# Mutating a minibinder against Rhizophagus POP5

The target is POP5 from the fungus Rhizophagus, a protein subunit of the RNA-processing enzymes ribonuclease P and MRP.

Target sequence: MVRLKNRWLLFEVIFEDTFYVSSSSSSSPPSQKLEALSTRDVYSAIKDSVQINFGDYGVGCIAASISVKYFSPFTNIGVLRISRDHYHIVWGAMTFITQIKTRKCLIRVLHLGGTIKQCQLSAINYDRDQILLLRRQAELRGENT

The site spans helical residues such as Phe19, Phe54, Trp91 and Phe96, a strand running from Cys105 to Val109, and nearby loops. A 66-residue minibinder meets it mainly with its second and third helices.

Starting binder: SEIEEIIRRLEALLELVKKKDKKGDLFGKVVEERIEDLIDLIRESPDDPEFLQLAADSIFDFVLSQ

Co-folded model of the target and the binder:
């Protein structure tokens, strides 16, 4: 029996257009929500990035083992599985993505783990830490005055 | 400026990657070339420093996890 060793990547897609919501003050019409990303869109973007950066060799390495298990179009957080031997190719390819479906973006890897449960726990901790950071920044600016 | 500081950090990171890469390390060479391309892109067409800082941090996390 072959034991497959997997790694799980928790990731977030950050779009430039939603990141800059407060800075978009030109005379253009109100911002329109672009179509939400699907799991297939994310997978295709990752595979294309592997092809661009690592060629057919890279695609061959990951094709049998990569699986995007979850992606929320509301939070843009996702979880993918990849073999232990090739996670560095996928992580690199994700880091080098600069756009998906004509929207300028970046992908952050929030956690690398051996189980999906570790990724879920890390996502909870990430959300909590971001909330606490925002509260501290608000307190330091004296927004209560 | 904040853009220049981001570039300086990426250049320092590139130096670290170059020093760690062994002869014939194809993966490491691809990483070097991609970091160089990103530095050149930022110099030619700088974006908002806050977004570029997030991008640089992501690259740092990737490299340092290797």

Every structure and outcome here comes from computation, and none has been measured. Each variant is compared with the parent sequence, the best design up to that point. Mutations are always in the binder, and the residues they contact belong to POP5.

## Leu38→Tyr

Is there room for tyrosine at helix 2's Leu38, which makes no steady target contact? The predicted effect is strongly negative. No reliable pose emerges, so contacts cannot explain it, though the larger ring may disturb the binder's own packing.

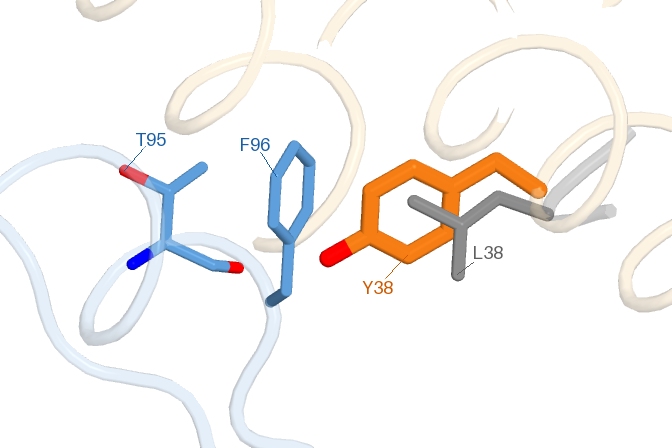
Leu38→Tyr overlaid on the parent pose near Thr95 and Phe96, with the old side chain gray, the new one orange and target residues blue. Dashes in these pictures mark polar contacts in a single prediction; some don't hold up in repeat predictions, and the text doesn't count them.

## Arg34→His/Asp61→Leu

What happens when Arg34, lying against Phe96, becomes histidine, and Asp61, grazing Trp91, becomes leucine? The variant underperforms in silico, and its placement is uncertain. Histidine's shorter reach could matter, but so could losing the aspartate's charge.

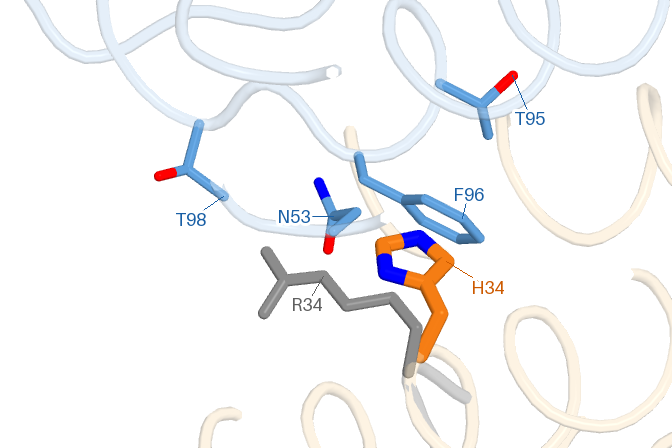
Arg34→His overlaid on the parent pose near Asn53, Thr95, Phe96 and Thr98.

## Phe62→Trp

Phe62 in helix 3 rests on Trp91, Gly92 and Thr95. Does a larger ring suit that spot? The mutation is predicted to be damaging, with no dependable pose. Glycine's lack of a side chain may leave a hollow that fits phenylalanine better than tryptophan.

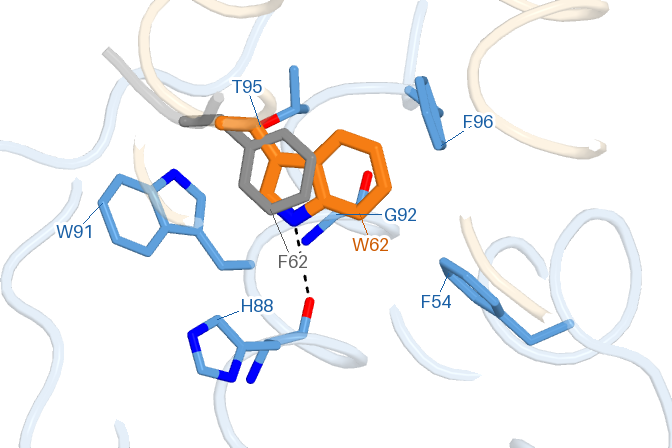
Phe62→Trp with target residues including Trp91, Gly92 and Thr95.

## Val30→Thr/Arg34→Tyr

Val30 touches Asn53 and Phe54, while Arg34 leans on Phe96. Can threonine and tyrosine stand in? The predicted effect is negative, and the model cannot settle on a pose. Either a hydroxyl beside Phe54 or a stiff ring replacing flexible arginine could be responsible.

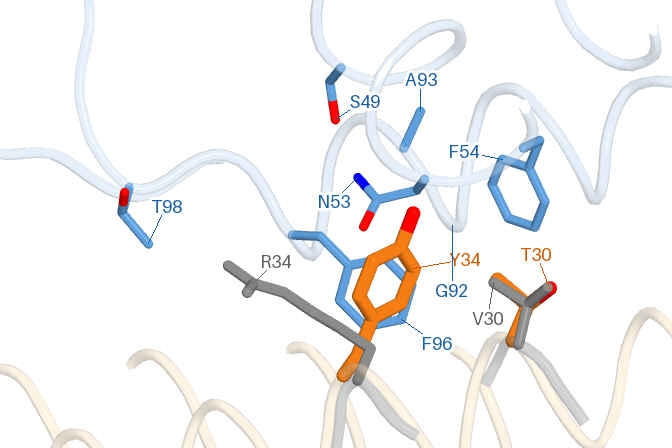
Val30→Thr/Arg34→Tyr overlaid on the parent pose near Asn53, Phe54 and Phe96.

## Phe62→Thr

How does small, polar threonine fare where Phe62 covers Trp91, Gly92 and Thr95? It underperforms badly in silico. There is no trustworthy pose to inspect, but threonine probably leaves much of that surface uncovered.

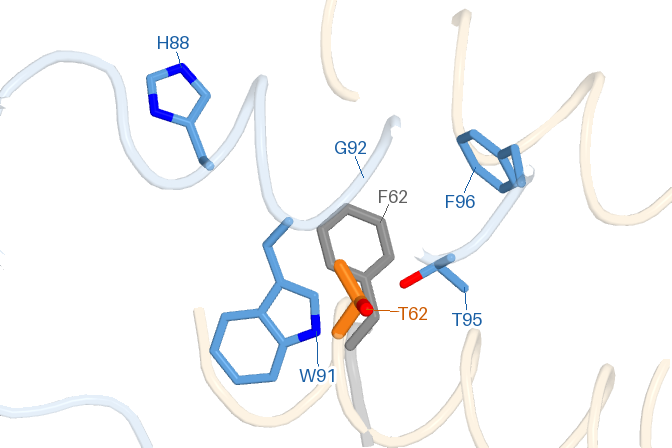
Phe62→Thr overlaid on the parent pose near Trp91, Gly92 and Thr95.

## Phe27→Tyr/Phe62→His

Helix 2's Phe27 sits against Phe54 and His88, and Phe62 against Trp91, Gly92 and Thr95. Can both rings become more polar? The pair is predicted to be damaging and leaves the pose unresolved. Burying polar atoms without partners may be the cost, at either position.

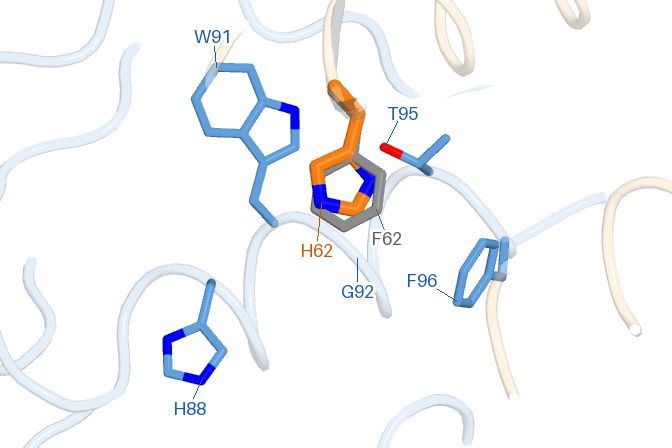
Phe62→His with target residues including Trp91, Gly92 and Thr95.

## Phe51→Tyr/Ile59→Val

In helix 3, Phe51 contacts Glu16, Phe19, Tyr20, Cys105 and Leu106, and Ile59 touches Thr95. What comes of adding a hydroxyl to one and trimming the other? The variant outperforms in silico and becomes the parent sequence.

Tyr51 gives up Tyr20, keeps the other contacts and hydrogen bonds to the backbone of Cys105 and Leu106. Val59 still touches Thr95, and Phe62 now also reaches Phe96. Satisfying the strand's polar backbone is a plausible source of the gain, although the mutations are not separated.

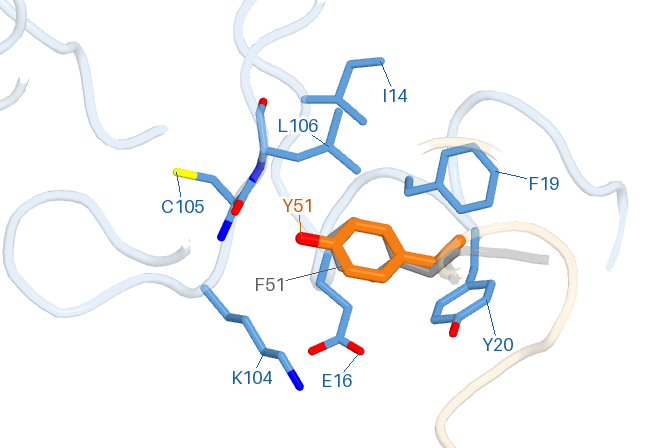
Phe51→Tyr with target residues including Glu16, Phe19, Cys105 and Leu106.

## Ser58→Ile

Ser58 only brushes Thr95, Leu106, Ile107 and Arg108. Can isoleucine make more of these neighbors? The predicted effect is sharply negative, with no convincing pose. A branched, greasy side chain may crowd the strand where little serine fits.

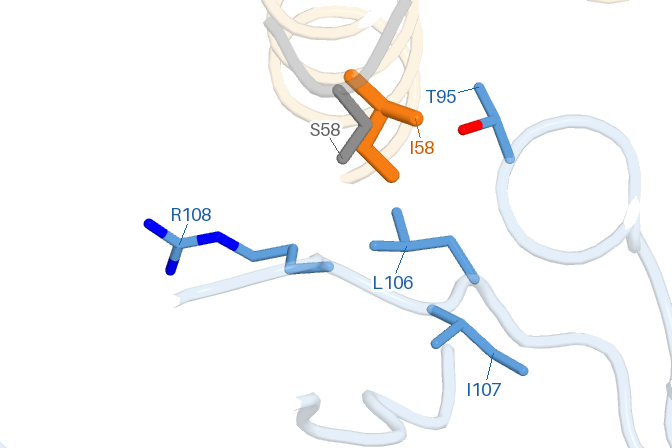
Ser58→Ile overlaid on the parent pose near Thr95, Leu106, Ile107 and Arg108.

## Phe27→Leu/Arg34→Ile

Phe27 lies on Phe54 and His88, while Arg34 now hydrogen bonds to Asn53 besides touching Phe96. Are aliphatic replacements enough? The variant falls far behind in silico and cannot be placed reliably. Leucine lacks the flat ring and isoleucine cannot make that hydrogen bond, so either may contribute.

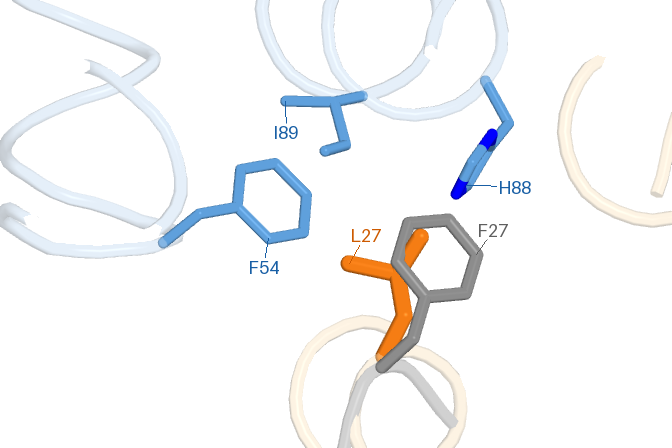
Phe27→Leu overlaid on the parent pose near Phe54, His88 and Ile89.

## Phe27→Val/Tyr51→His

What if both Phe27, against Phe54 and His88, and Tyr51, bonded to the Cys105 and Leu106 backbone, shrink? This is predicted to be severely damaging. No firm pose results, but valine probably covers too little, and histidine may fall short of the backbone.

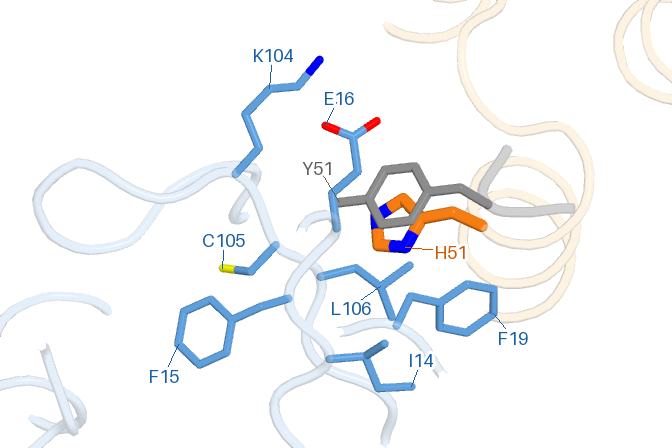
Tyr51→His with target residues including Glu16, Phe19, Cys105 and Leu106.

## Glu50→Arg/Val59→Phe

Glu50 rests on Phe19, and Val59 on Thr95. How do a charge reversal and a new ring fare together? The predicted effect is strongly positive, and both mutations enter the parent sequence.

Arg50 stays on Phe19, while Phe59 spans Thr95 and Phe96. The binder's Ser58 gains a hydrogen bond to the Ile107 backbone, though Val30 loses contact with Asn53 and Asp48 with Tyr20. Wider hydrophobic coverage may help, as may arginine's positive charge near an aromatic ring; this variant cannot divide the credit.

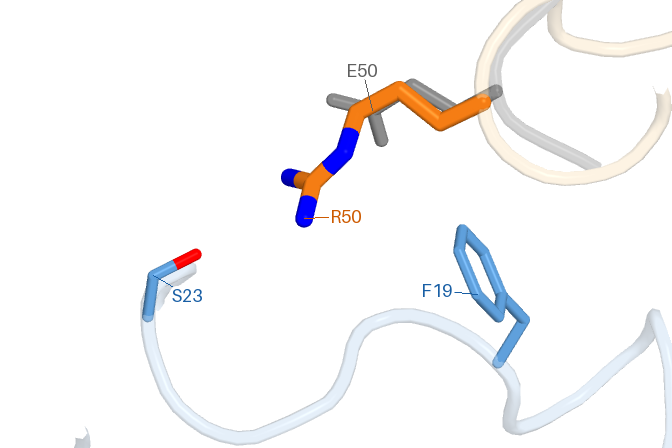
Glu50→Arg beside Phe19 and Ser23.

## Phe59→Tyr

Does a hydroxyl matter on Phe59, the ring covering Thr95 and Phe96? It is predicted to be tolerated, with about the same result, so the parent keeps phenylalanine. Tyr59 holds the same contacts, and Asp48 regains Tyr20. The shared ring seems to be what counts.

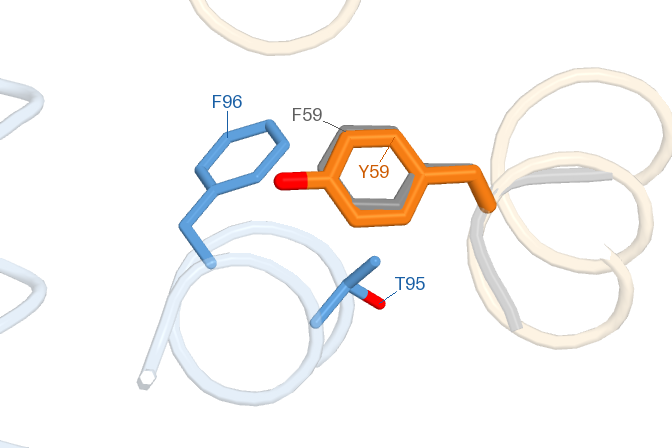
Phe59→Tyr beside Thr95 and Phe96.

## Phe59→Ile

Can the original isoleucine take over Phe59's place on Thr95 and Phe96? The variant underperforms by a wide margin in silico, without a credible pose. The earlier isoleucine and valine both reached only Thr95, which suggests that the ring's reach to Phe96 matters in this parent.

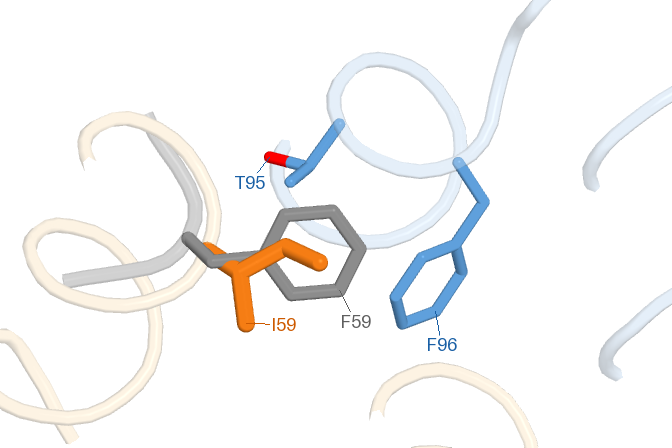
Phe59→Ile beside Thr95 and Phe96.

## Leu13→Ala/Phe27→Met

Leu13 in helix 1 has no lasting target contact, whereas Phe27 meets Phe54 and His88. Will alanine and methionine serve? The predicted effect is heavily negative, and the pose is undetermined. Alanine could loosen the binder's core, or methionine could be a poor substitute for the ring.

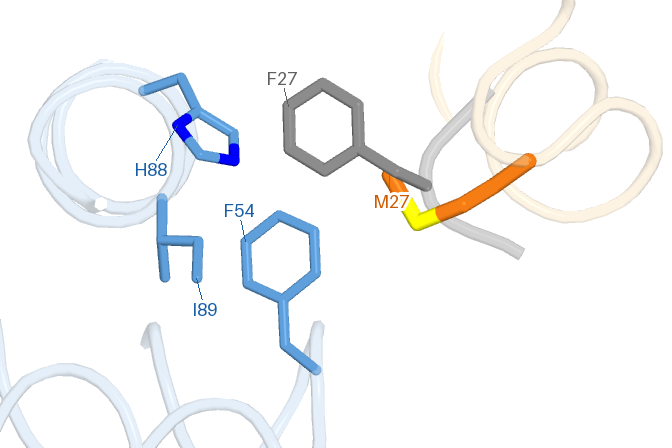
Phe27→Met overlaid on the parent pose near Phe54, His88 and Ile89.

## Val31→Phe/Phe62→Val

Val31 skims Phe96, while Phe62 covers Trp91, Gly92, Thr95 and Phe96. Can the two trade side chains? The swap is predicted to be very damaging and yields no reliable pose. Valine likely underfills position 62, as threonine seems to, and Phe31 may add crowding.

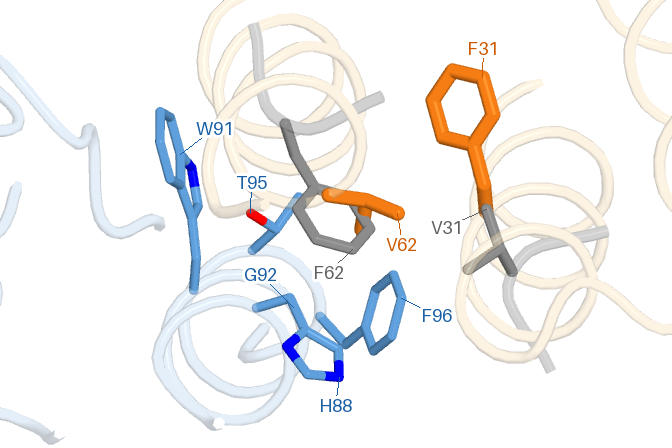
Val31→Phe/Phe62→Val overlaid on the parent pose near Trp91, Gly92, Thr95 and Phe96.

## Val31→Ala/Tyr51→Phe

What follows from trimming Val31, at the edge of Phe96, and removing the Tyr51 hydroxyl that bonds to the Cys105 and Leu106 backbone? The variant greatly underperforms in silico.

Ala31 still grazes Phe96, and Phe51 keeps the ring's packing but loses the hydrogen bonds. The pose shifts, breaking the binder's Asp47 salt bridge to Lys104 and its Ser58 bond to Ile107. The hydroxyl may anchor this region, though Ala31 could share the blame.

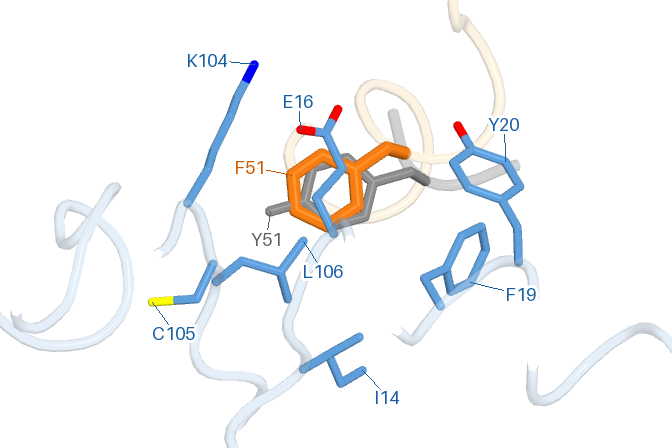
Tyr51→Phe with target residues including Phe19, Lys104, Cys105 and Leu106.

## Asp48→Gln/Tyr51→Met

Loop residue Asp48 hardly touches Tyr20, and Tyr51 lies against Glu16 and Phe19 while bonding to the strand. Do glutamine and methionine suit these places? The predicted effect is strongly negative.

Gln48 hydrogen bonds to Glu16 and packs against it and Tyr20. Met51 keeps tyrosine's packing partners and adds Ile14, and the binder's Asp47 no longer sits near like-charged Glu16. Yet the backbone bonds from positions 51 and 58 disappear, along with the Lys104 salt bridge. Those losses apparently outweigh the new contacts.

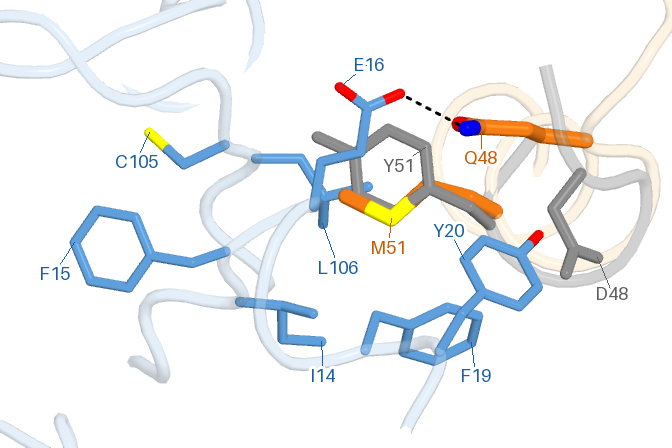
Asp48→Gln/Tyr51→Met with target residues including Glu16, Tyr20, Cys105 and Leu106.

## Phe27→Met/Asp61→Asn

How does methionine fare in Phe27's spot on Phe54 and His88 when Asp61, lightly touching Trp91 and Val109, becomes asparagine? The combination is predicted to be highly damaging, with an uncertain pose. Both Met27 variants do poorly, pointing toward the lost ring without isolating it.

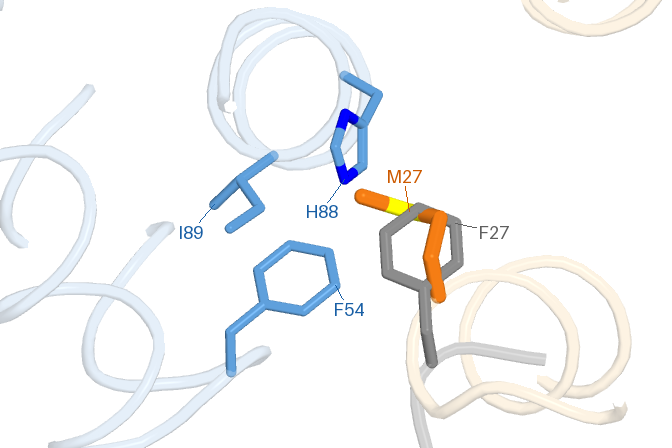
Phe27→Met beside Phe54, His88 and Ile89.

## Ala55→Arg

Ala55 in helix 3 makes only glancing contact with Leu106. Does a long, charged side chain fit there? The mutation is predicted to be advantageous and is carried forward.

Arg55 hydrogen bonds to the backbone of Ile97 and Cys105 and lies against Thr98 and Leu106. The binder's Ser58 trades its Ile107 hydrogen bond for packing on Arg108. Arginine probably helps by reaching backbone carbonyls on both loop and strand, which alanine cannot do.

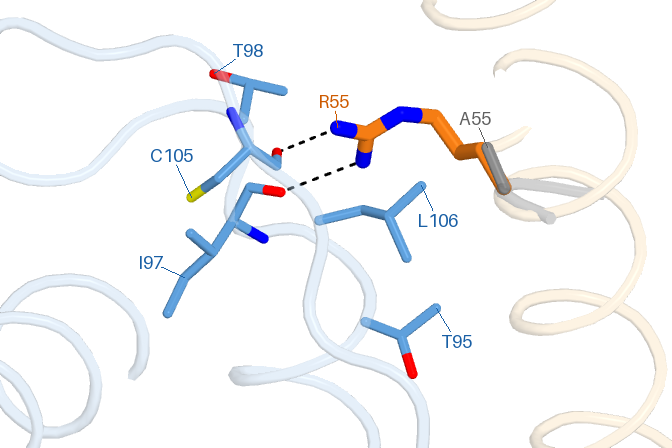
Ala55→Arg with target residues including Ile97, Thr98, Cys105 and Leu106.

## The resulting design

The best design carries Glu50→Arg/Phe51→Tyr/Ala55→Arg/Ile59→Phe, all in helix 3. It far outperforms the starting binder in silico, and its interface is predicted with confidence.

Final binder: SEIEEIIRRLEALLELVKKKDKKGDLFGKVVEERIEDLIDLIRESPDDPRYLQLRADSFFDFVLSQ

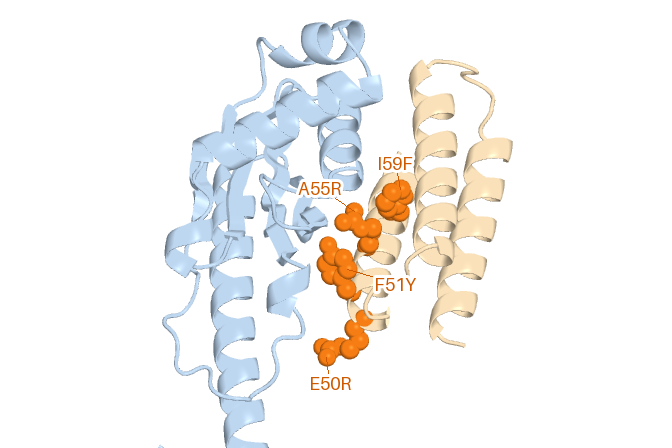
The whole final complex, with the target pale blue, the binder pale orange and side chains that differ from the start as orange spheres.

## What POP5 wants from a binder

The predictions favor aromatic rings on the target's helical surface. That means phenylalanine at binder position 62, over Trp91, Gly92, Thr95 and Phe96, and phenylalanine or tyrosine at 59, over Thr95 and Phe96. Phe27, against Phe54 and His88, also looks worth keeping, as do neighboring Val30 and Arg34, though these are only changed in pairs.

Around the strand, the predictions favor side chains that hydrogen bond to the target's backbone: Tyr51 to Cys105 and Leu106, and Arg55 to Ile97 and Cys105. Serine suits position 58. The binder's Arg50 and Leu54 cover Phe19 and its Asp47 pairs with Lys104, but their individual worth is untested.

The modelled outcomes argue against tryptophan or small residues at 62, isoleucine at 58 or 59, and giving up the Tyr51 hydroxyl, even for extra packing. Positions away from the interface deserve care too, since tyrosine at 38 is predicted to be very costly.